Fitting a nanobody to thioredoxin

The surface this nanobody covers on bacterial thioredoxin is made mostly of loops: one carrying the tryptophan beside the active-site cysteines, and two others that lie alongside it. Every verdict here on whether an edit helps, harms or leaves binding alone is computed rather than measured, as is every structure.

Target sequence: MASPLIVTLTQQNFEQEVLKSSTPILVDFWATWCGPCKMIAPLLDELAQEYEGRVRIGKVDVDQESQLAVQYGVQAIPTLLLFKDGQVIGQLVGAKGKRDIQALMDRALS

Starting nanobody: QVQLQESGGGLVQAGGSLRLSCTTSGFTFSRYSLSWFRQAPGEEREFVGAIDWSGSSTDYADSVKGRFTISRDNAKNTFYLQMNSLKTEDTAVYYCARLRWSGYMITIPVWGQGTQVTVSS

In silico complex, binder last:
Amino acid sequence: MASPLIVTLTQQNFEQEVLKSSTPILVDFWATWCGPCKMIAPLLDELAQEYEGRVRIGKVDVDQESQLAVQYGVQAIPTLLLFKDGQVIGQLVGAKGKRDIQALMDRALS
Amino acid sequence: QVQLQESGGGLVQAGGSLRLSCTTSGFTFSRYSLSWFRQAPGEEREFVGAIDWSGSSTDYADSVKGRFTISRDNAKNTFYLQMNSLKTEDTAVYYCARLRWSGYMITIPVWGQGTQVTVSS
Repeated sequence: MASPLIVTLTQQNFEQEVLKSSTPILVDFWATWCGPCKMIAPLLDELAQEYEGRVRIGKVDVDQESQLAVQYGVQAIPTLLLFKDGQVIGQLVGAKGKRDIQALMDRALS
Repeated sequence: QVQLQESGGGLVQAGGSLRLSCTTSGFTFSRYSLSWFRQAPGEEREFVGAIDWSGSSTDYADSVKGRFTISRDNAKNTFYLQMNSLKTEDTAVYYCARLRWSGYMITIPVWGQGTQVTVSS
């Protein structure tokens, strides 16, 4: 199970938790059968703690929420989208290391 | 436009065999890896096996290795799953899927409608 700091995102809560959030949020599009997605999951748990209060982390299961993946043009997983003030301001596609994910999240803080 | 249609499912006794087919259209078949997944009632969809675009590399879940064989016929845009030595645990809806791997990511699959395989004891 993901860290309790990580928000489970669905079609029903996406607007409130992401688009209307006053705090930037990194959104991970993933699936349970996706090996590369599982490789970065522990890194996201660590980063959720390190960025608590500054950048939130949420997860969208693309099997459960396929319309969200379509809406944001996600064609491969894992894909990380960084939202700030309701807008996508950065992305990473594919399993990347912790430093690359940190660099993405830091864009929301400058 | 992109379509995958499975066939060949049915009822079979444990120890028996079935061959599933997946006919595809609406994309360049030879450019994609193709996969079989399955889903038993109340369970999450699980990977069964895959074959790369060239047909030279296959990968299988541990639970089916040695019993299942995946092949493809690029001339017919058709993808096959030969299932031998079937067990009751193999009972599921089987889906074919179009996807690509690159080691660090997987494209979101395009799924077929599924075909039921039921293995009786």

Residues are numbered sequentially along each chain, without an antibody scheme. At the start, the binder's CDR3 residues Tyr104, Ile106 and Ile108 form backbone hydrogen bonds with target Ala95, Ile77 and Gln75, respectively. Binder Pro109 and framework residues Phe37 and Trp111 gather around target Trp33, while framework Glu44 rests against target Thr32. Each round edits the parent, the best design so far, and edits lie in CDR3 unless noted.

1. Binder Gly103 only grazes target Pro36. What does G103E do?

Prediction: Binding is predicted to stay about the same, and the parent is kept. The glutamate brushes target Pro36 and Met39, probably too lightly to matter.

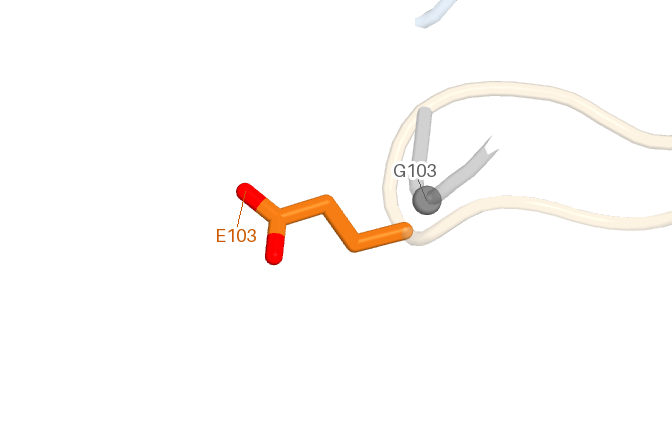
G103E is shown with the old residue in gray and the new in orange; target residues, blue in other close-ups, are too distant to be drawn. Dashes in these pictures mark polar contacts in a single prediction; the description keeps to bonds found in a majority of the models.

2. Binder Tyr104 bonds to the backbone of target Ala95, while Ile106 lies against target Trp33, Cys34 and Pro36. How does Y104D + I106V fare?

Prediction: Predicted binding is stronger, and both edits are carried forward. The backbone bonds persist. Asp104 settles against target Gly94 and Ala95 and forms a salt bridge with Lys96, while Val106 contacts target Trp33 and Ile77. The charge pairing and the more compact side chain may each help, but their effects cannot be separated here.

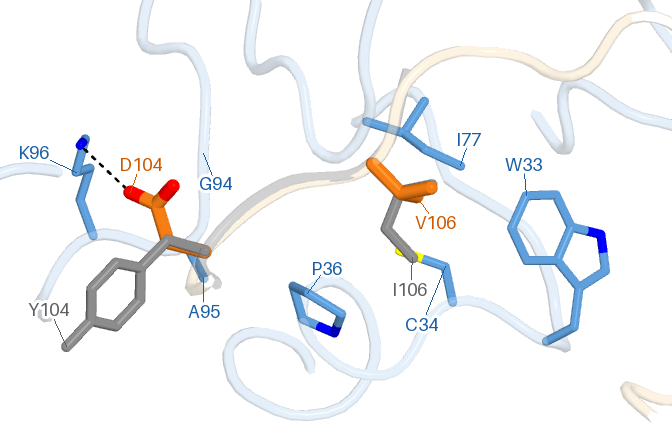
Y104D + I106V is shown with target Trp33, Cys34, Pro36, Ile77, Gly94, Ala95 and Lys96.

3. What happens with T107I + I108L, given that binder Thr107 skims target Gln75 and Ala76, and Ile108 nestles among target Val62, Val74, Gln75 and Ile77?

Prediction: This is a far poorer predicted binder than the parent. Ile107 stays peripheral, and Leu108 loses target Val62. Binder Val106 shifts its packing from target Ile77 to Pro36, and Met105 gains target Val93. Leucine's different branching may fit the hydrophobic patch less well, though either edit could contribute.

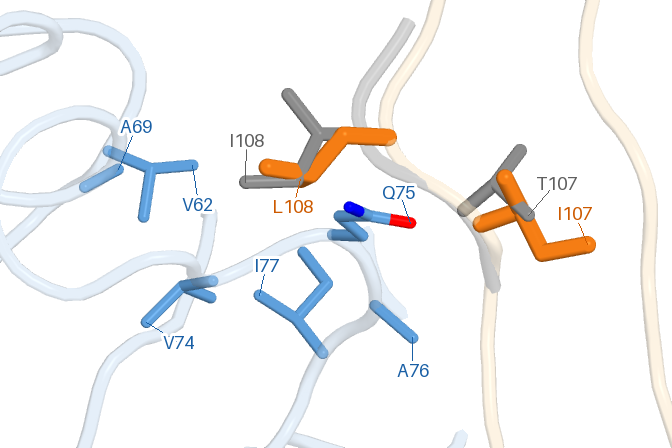
T107I + I108L appears beside target Val62, Val74, Gln75, Ala76 and Ile77.

4. Binder Val106 sits against target Trp33 and Ile77, and Ile108 against the patch around target Val62. What comes of making both aromatic with V106F + I108Y?

Prediction: The pair is predicted to diminish binding sharply. No reliable arrangement of the complex emerges, so the new contacts are unknown. The rings may be too bulky where the two backbones must meet.

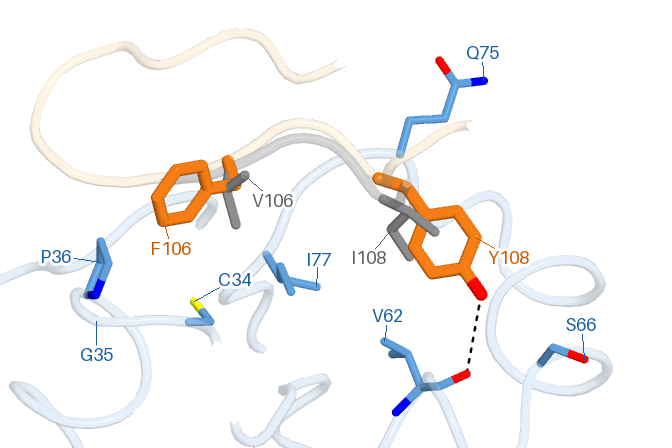
V106F + I108Y is drawn with target Cys34, Pro36, Val62, Gln75 and Ile77.

5. And what of V106W alone, replacing the valine that meets target Trp33 and Ile77?

Prediction: Predicted binding is much weaker. Trp106 keeps the backbone bond to target Ile77 but no longer packs against that residue, lying instead on Trp33, Cys34 and Pro36. The indole probably cannot sit where valine does.

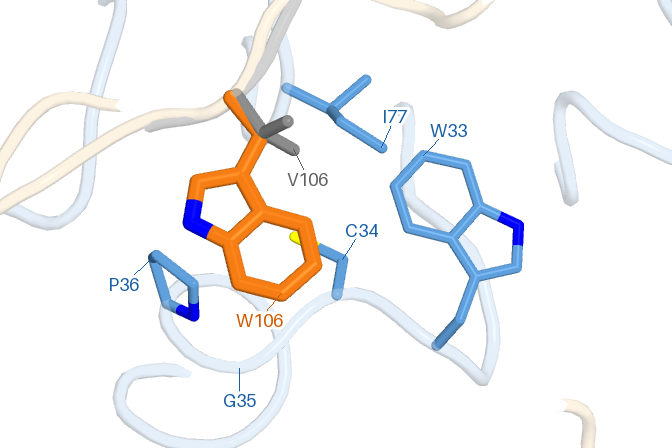
V106W is shown among target Trp33, Cys34, Gly35, Pro36 and Ile77.

6. Binder Thr107 makes only glancing contact with target Gln75 and Ala76. What does T107I do by itself?

Prediction: It gives a poorer predicted binder. Ile107 touches the same residues just as lightly, but binder Val106 again trades packing on target Ile77 for Pro36, suggesting a small shift of the loop. The larger loss in round 3 implies that I108L adds a cost there.

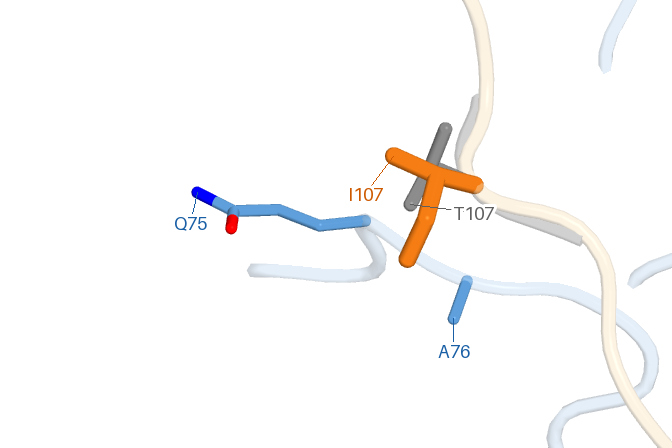
T107I appears next to target Gln75 and Ala76.

7. Binder Leu99 has no lasting target contact, while Pro109 leans on target Trp33. Where does L99M + P109D lead?

Prediction: Predicted binding is far weaker, and the binder cannot be placed with confidence. Putting a carboxylate where proline meets an aromatic ring is a plausible cause, although the methionine may share the blame.

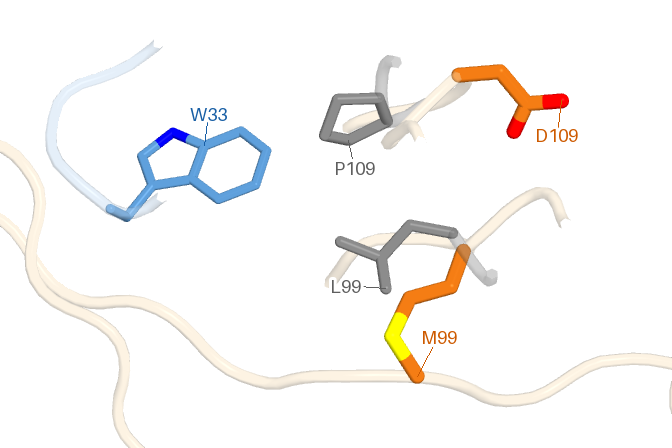
L99M + P109D is overlaid on the parent's pose, with target Trp33.

8. What about L99K, changing only that leucine, which makes no consistent contact with the target?

Prediction: This edit is predicted to diminish binding greatly, leaving no dependable pose. The parent's contacts do not explain it. Perhaps a charge is poorly tolerated near the nonpolar cluster around target Trp33, or leucine supports the shape of CDR3.

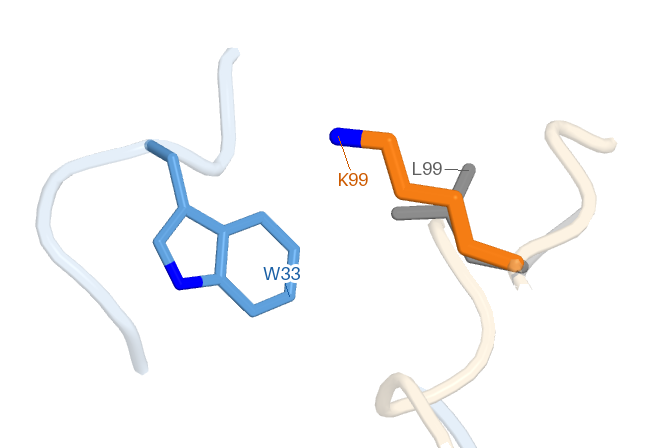
L99K is shown with target Trp33.

9. Binder Asp104 pairs with target Lys96, Val106 meets target Trp33 and Ile77, and Thr107 brushes target Gln75 and Ala76. How does D104N + V106L + T107R compare?

Prediction: It is a much poorer predicted binder, with no trustworthy placement on the target. Asparagine cannot form the salt bridge, leucine changes the branching and arginine adds bulk and positive charge; any of these could be responsible.

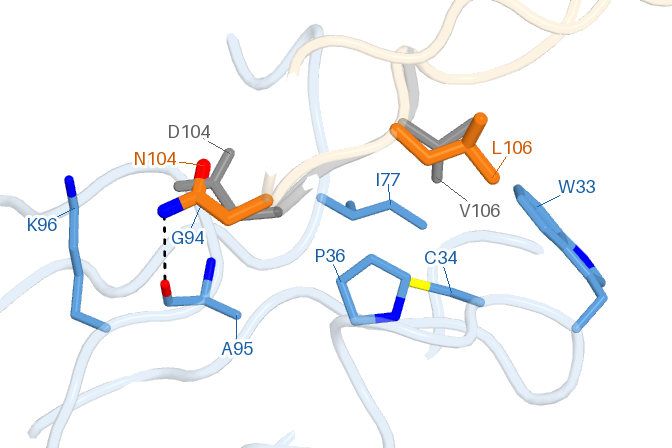
D104N and V106L are drawn with target Trp33, Pro36, Ile77, Ala95 and Lys96.

10. What follows from L99R + I108V + P109K, where binder Leu99 lacks a regular contact, Ile108 covers the target's Val62 patch and Pro109 meets target Trp33?

Prediction: Predicted binding is far weaker, and the geometry of the complex is uncertain. Two positive charges near the target's tryptophan may be unfavorable, and valine may underfill the patch.

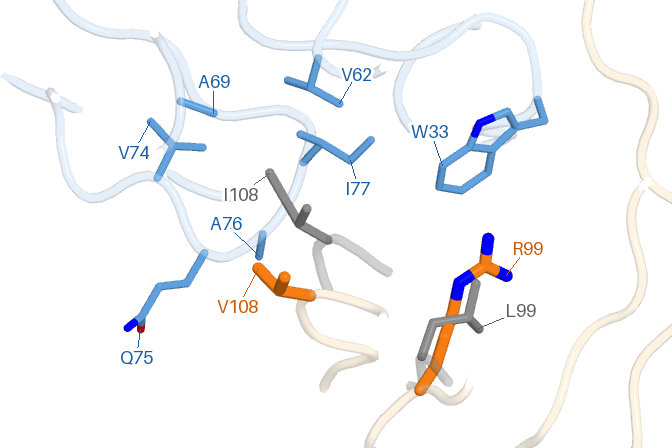
L99R and I108V are laid onto the parent's pose, with target Trp33, Val62, Val74, Gln75 and Ile77.

11. Binder Thr28, in CDR1, and Ser102 have no persistent target contacts, and Gly103 grazes target Pro36. What does T28I + S102L + G103P bring?

Prediction: The trio is predicted to boost binding, and this design becomes the parent. Ile28 gains no contact, while Leu102 and Pro103 just reach target Pro36. Elsewhere, binder Leu99 now meets target Trp33, and Met105 meets target Val93 and Gly94. Binder Asp104 gives up packing on target Gly94 and Ala95, as Ile108 does on target Ile77. Proline may stiffen the loop in a useful shape, but no single edit can be credited.

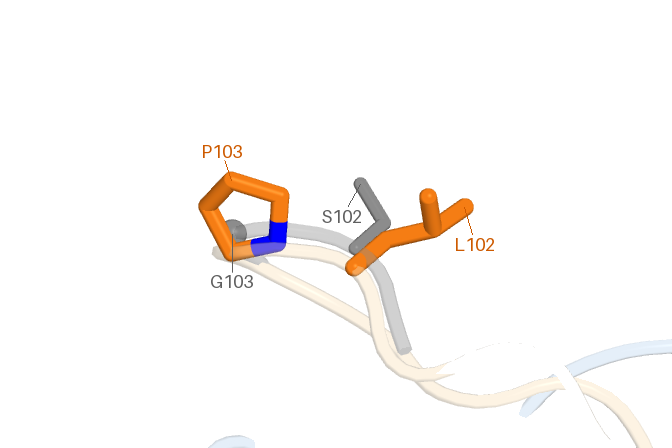
S102L and G103P are shown, with no target residue near enough to draw.

12. Binder Leu34, in CDR1, has no sustained contact with the target. What is the effect of L34I?

Prediction: The result is a better predicted binder and the new parent. Ile34 also stays out of the interface, so contacts do not explain the gain. Altered packing within the nanobody is one possibility.

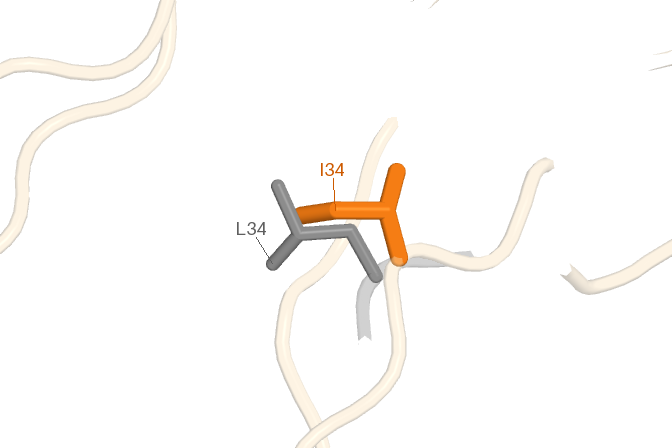
L34I is shown in the binder, with no target residue in drawing range.

13. Binder Asp104 pairs with target Lys96, Ile108 contacts target Val62, Val74 and Gln75, and Pro109 rests on target Trp33. How does D104H + I108M + P109M turn out?

Prediction: Predicted binding is weaker. His104 and Met108 retain only their backbone bonds, and Met109 moves to target Ala76 and Ile77. Binder Met105 and Val106 also lose some packing. Framework Arg45 gains a salt bridge to target Asp63, and binder Thr107 a hydrogen bond to the backbone of target Gln75, but these apparently cannot repay the losses.

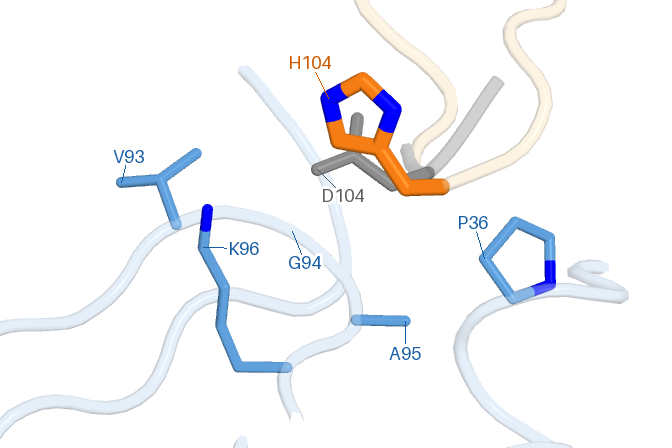
D104H appears with target Pro36, Val93, Gly94, Ala95 and Lys96.

14. In this parent, Val106 touches target Trp33, Cys34 and Ile77. What does the flexible side chain of V106M do here?

Prediction: Methionine is predicted to diminish binding. It keeps the backbone bond but exchanges packing on target Ile77 for Pro36, and binder Trp101 loses its contact with target Trp33. Even a flexible chain seems too long for this spot.

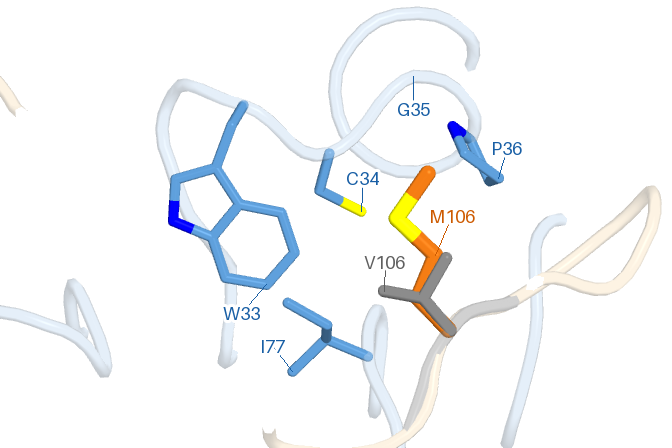
V106M is drawn with target Trp33, Cys34, Gly35, Pro36 and Ile77.

15. How about V106Y, at the same valine beside target Trp33, Cys34 and Ile77?

Prediction: Tyrosine makes a far poorer predicted binder. Its contacts mirror those of methionine, and binder Trp101 again parts from target Trp33. Together with round 5, this suggests that rigid bulk is especially costly here.

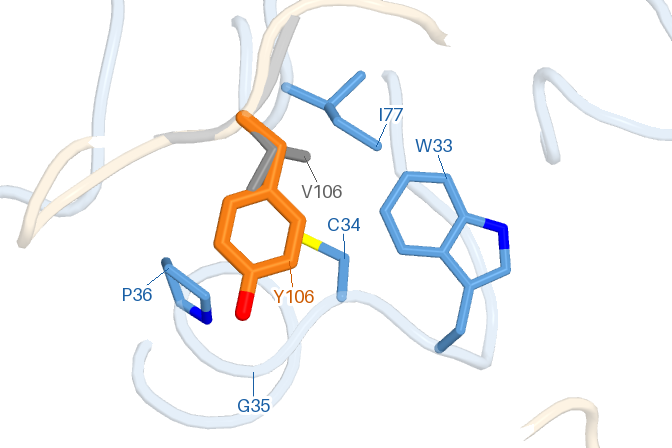
V106Y is shown beside target Trp33, Cys34, Gly35, Pro36 and Ile77.

16. What results from D104N + V106L + I108S, which replaces the binder residues facing target Lys96, Trp33 and Val62, respectively?

Prediction: Predicted binding is much weaker, with no credible pose to inspect. The missing charge, the longer side chain at 106 and a small polar serine facing a hydrophobic patch are all possible causes.

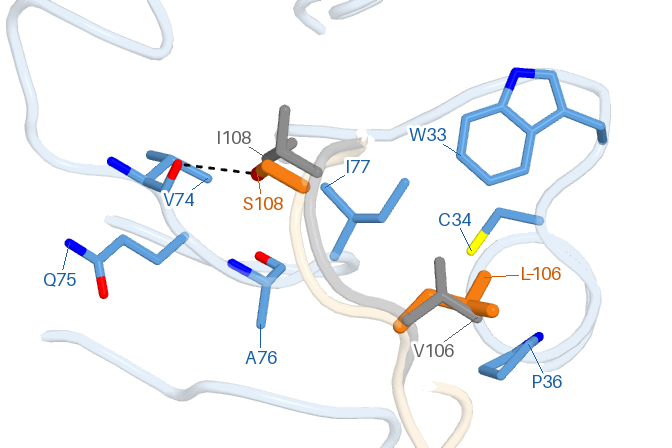
V106L and I108S appear with target Trp33, Cys34, Pro36, Val74, Gln75 and Ile77.

17. Binder Asp104 pairs with target Lys96, Met105 lies across target Ala76, Val93 and Gly94, and Ile108 covers the target's Val62 patch. What does D104Y + M105A + I108F do?

Prediction: The combination is predicted to diminish binding. Tyr104 contacts target Met39 and Ala95 but lacks the salt bridge, and Ala105 only skims the surface. Phe108 meets target Val62, Ala69 and Gln75 but loses Val74. Framework Arg45 again pairs with target Asp63, yet the lost charge pair and methionine packing probably outweigh the gains.

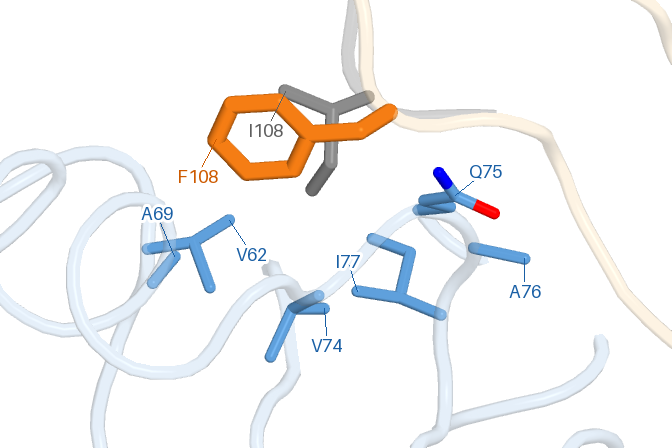
I108F is shown with target Val62, Ala69, Val74, Gln75, Ala76 and Ile77.

18. Binder Leu99 and Pro109 both press against target Trp33 in this parent. How does L99P + P109E fare?

Prediction: Predicted binding is far weaker, and no convincing complex forms. Proline may distort the base of CDR3, while glutamate probably suits the target's indole ring poorly.

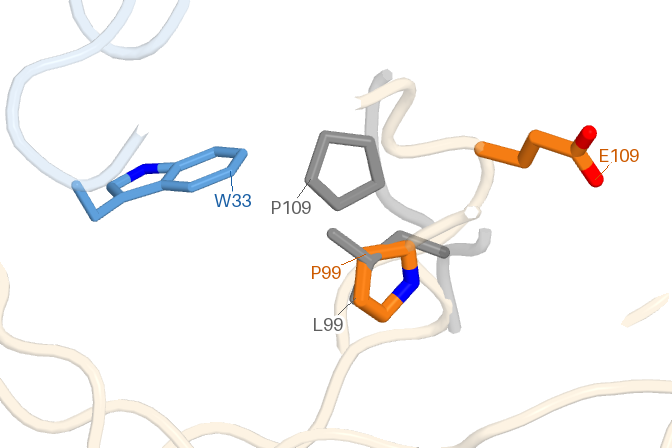
L99P + P109E is superimposed on the parent's pose, with target Trp33.

The best design overall comes from round 12 and carries T28I + L34I + S102L + G103P + Y104D + I106V. It is a far better predicted binder than the starting nanobody, and its interface is modelled with confidence.

Final sequence: QVQLQESGGGLVQAGGSLRLSCTTSGFIFSRYSISWFRQAPGEEREFVGAIDWSGSSTDYADSVKGRFTISRDNAKNTFYLQMNSLKTEDTAVYYCARLRWLPDMVTIPVWGQGTQVTVSS

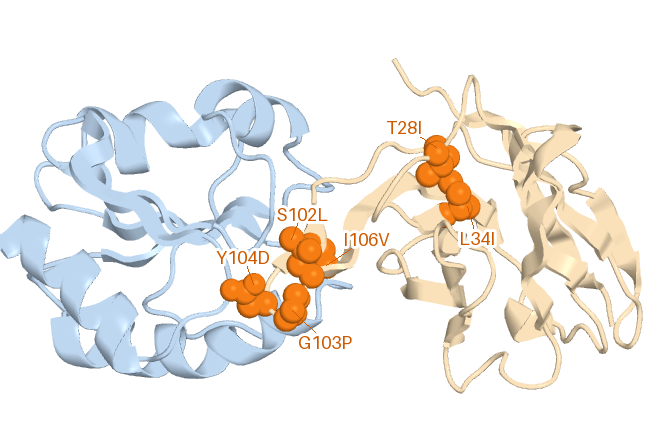
The whole final complex shows the target in pale blue, the binder in pale orange and the side chains that differ from the start as orange spheres.

So what does this thioredoxin want from a binder? The predictions favor a CDR3 whose positions 104, 106 and 108 bond backbone to backbone with target Ala95, Ile77 and Gln75. Along that stretch, they favor aspartate at 104 to meet target Lys96, methionine at 105 to cover target Ala76, Val93 and Gly94, compact valine at 106, and isoleucine at 108 against target Val62 and Val74. They also favor nonpolar and aromatic company for target Trp33, supplied by binder Phe37, Leu99, Trp101, Val106, Pro109 and Trp111. Residues with little or no target contact can improve predicted binding too, as binder Ile34 does alone and Ile28, Leu102 and Pro103 do as a group.

The clearest things to avoid, because single edits weaken predicted binding, are long or aromatic side chains at binder position 106, lysine at 99 and isoleucine at 107. Charges at 109 and replacements for Asp104, Met105 or Ile108 also look unfavorable, though that evidence comes from combined edits. Several poorer predicted binders keep their backbone bonds, so side-chain shape and charge appear to decide how well that pairing serves.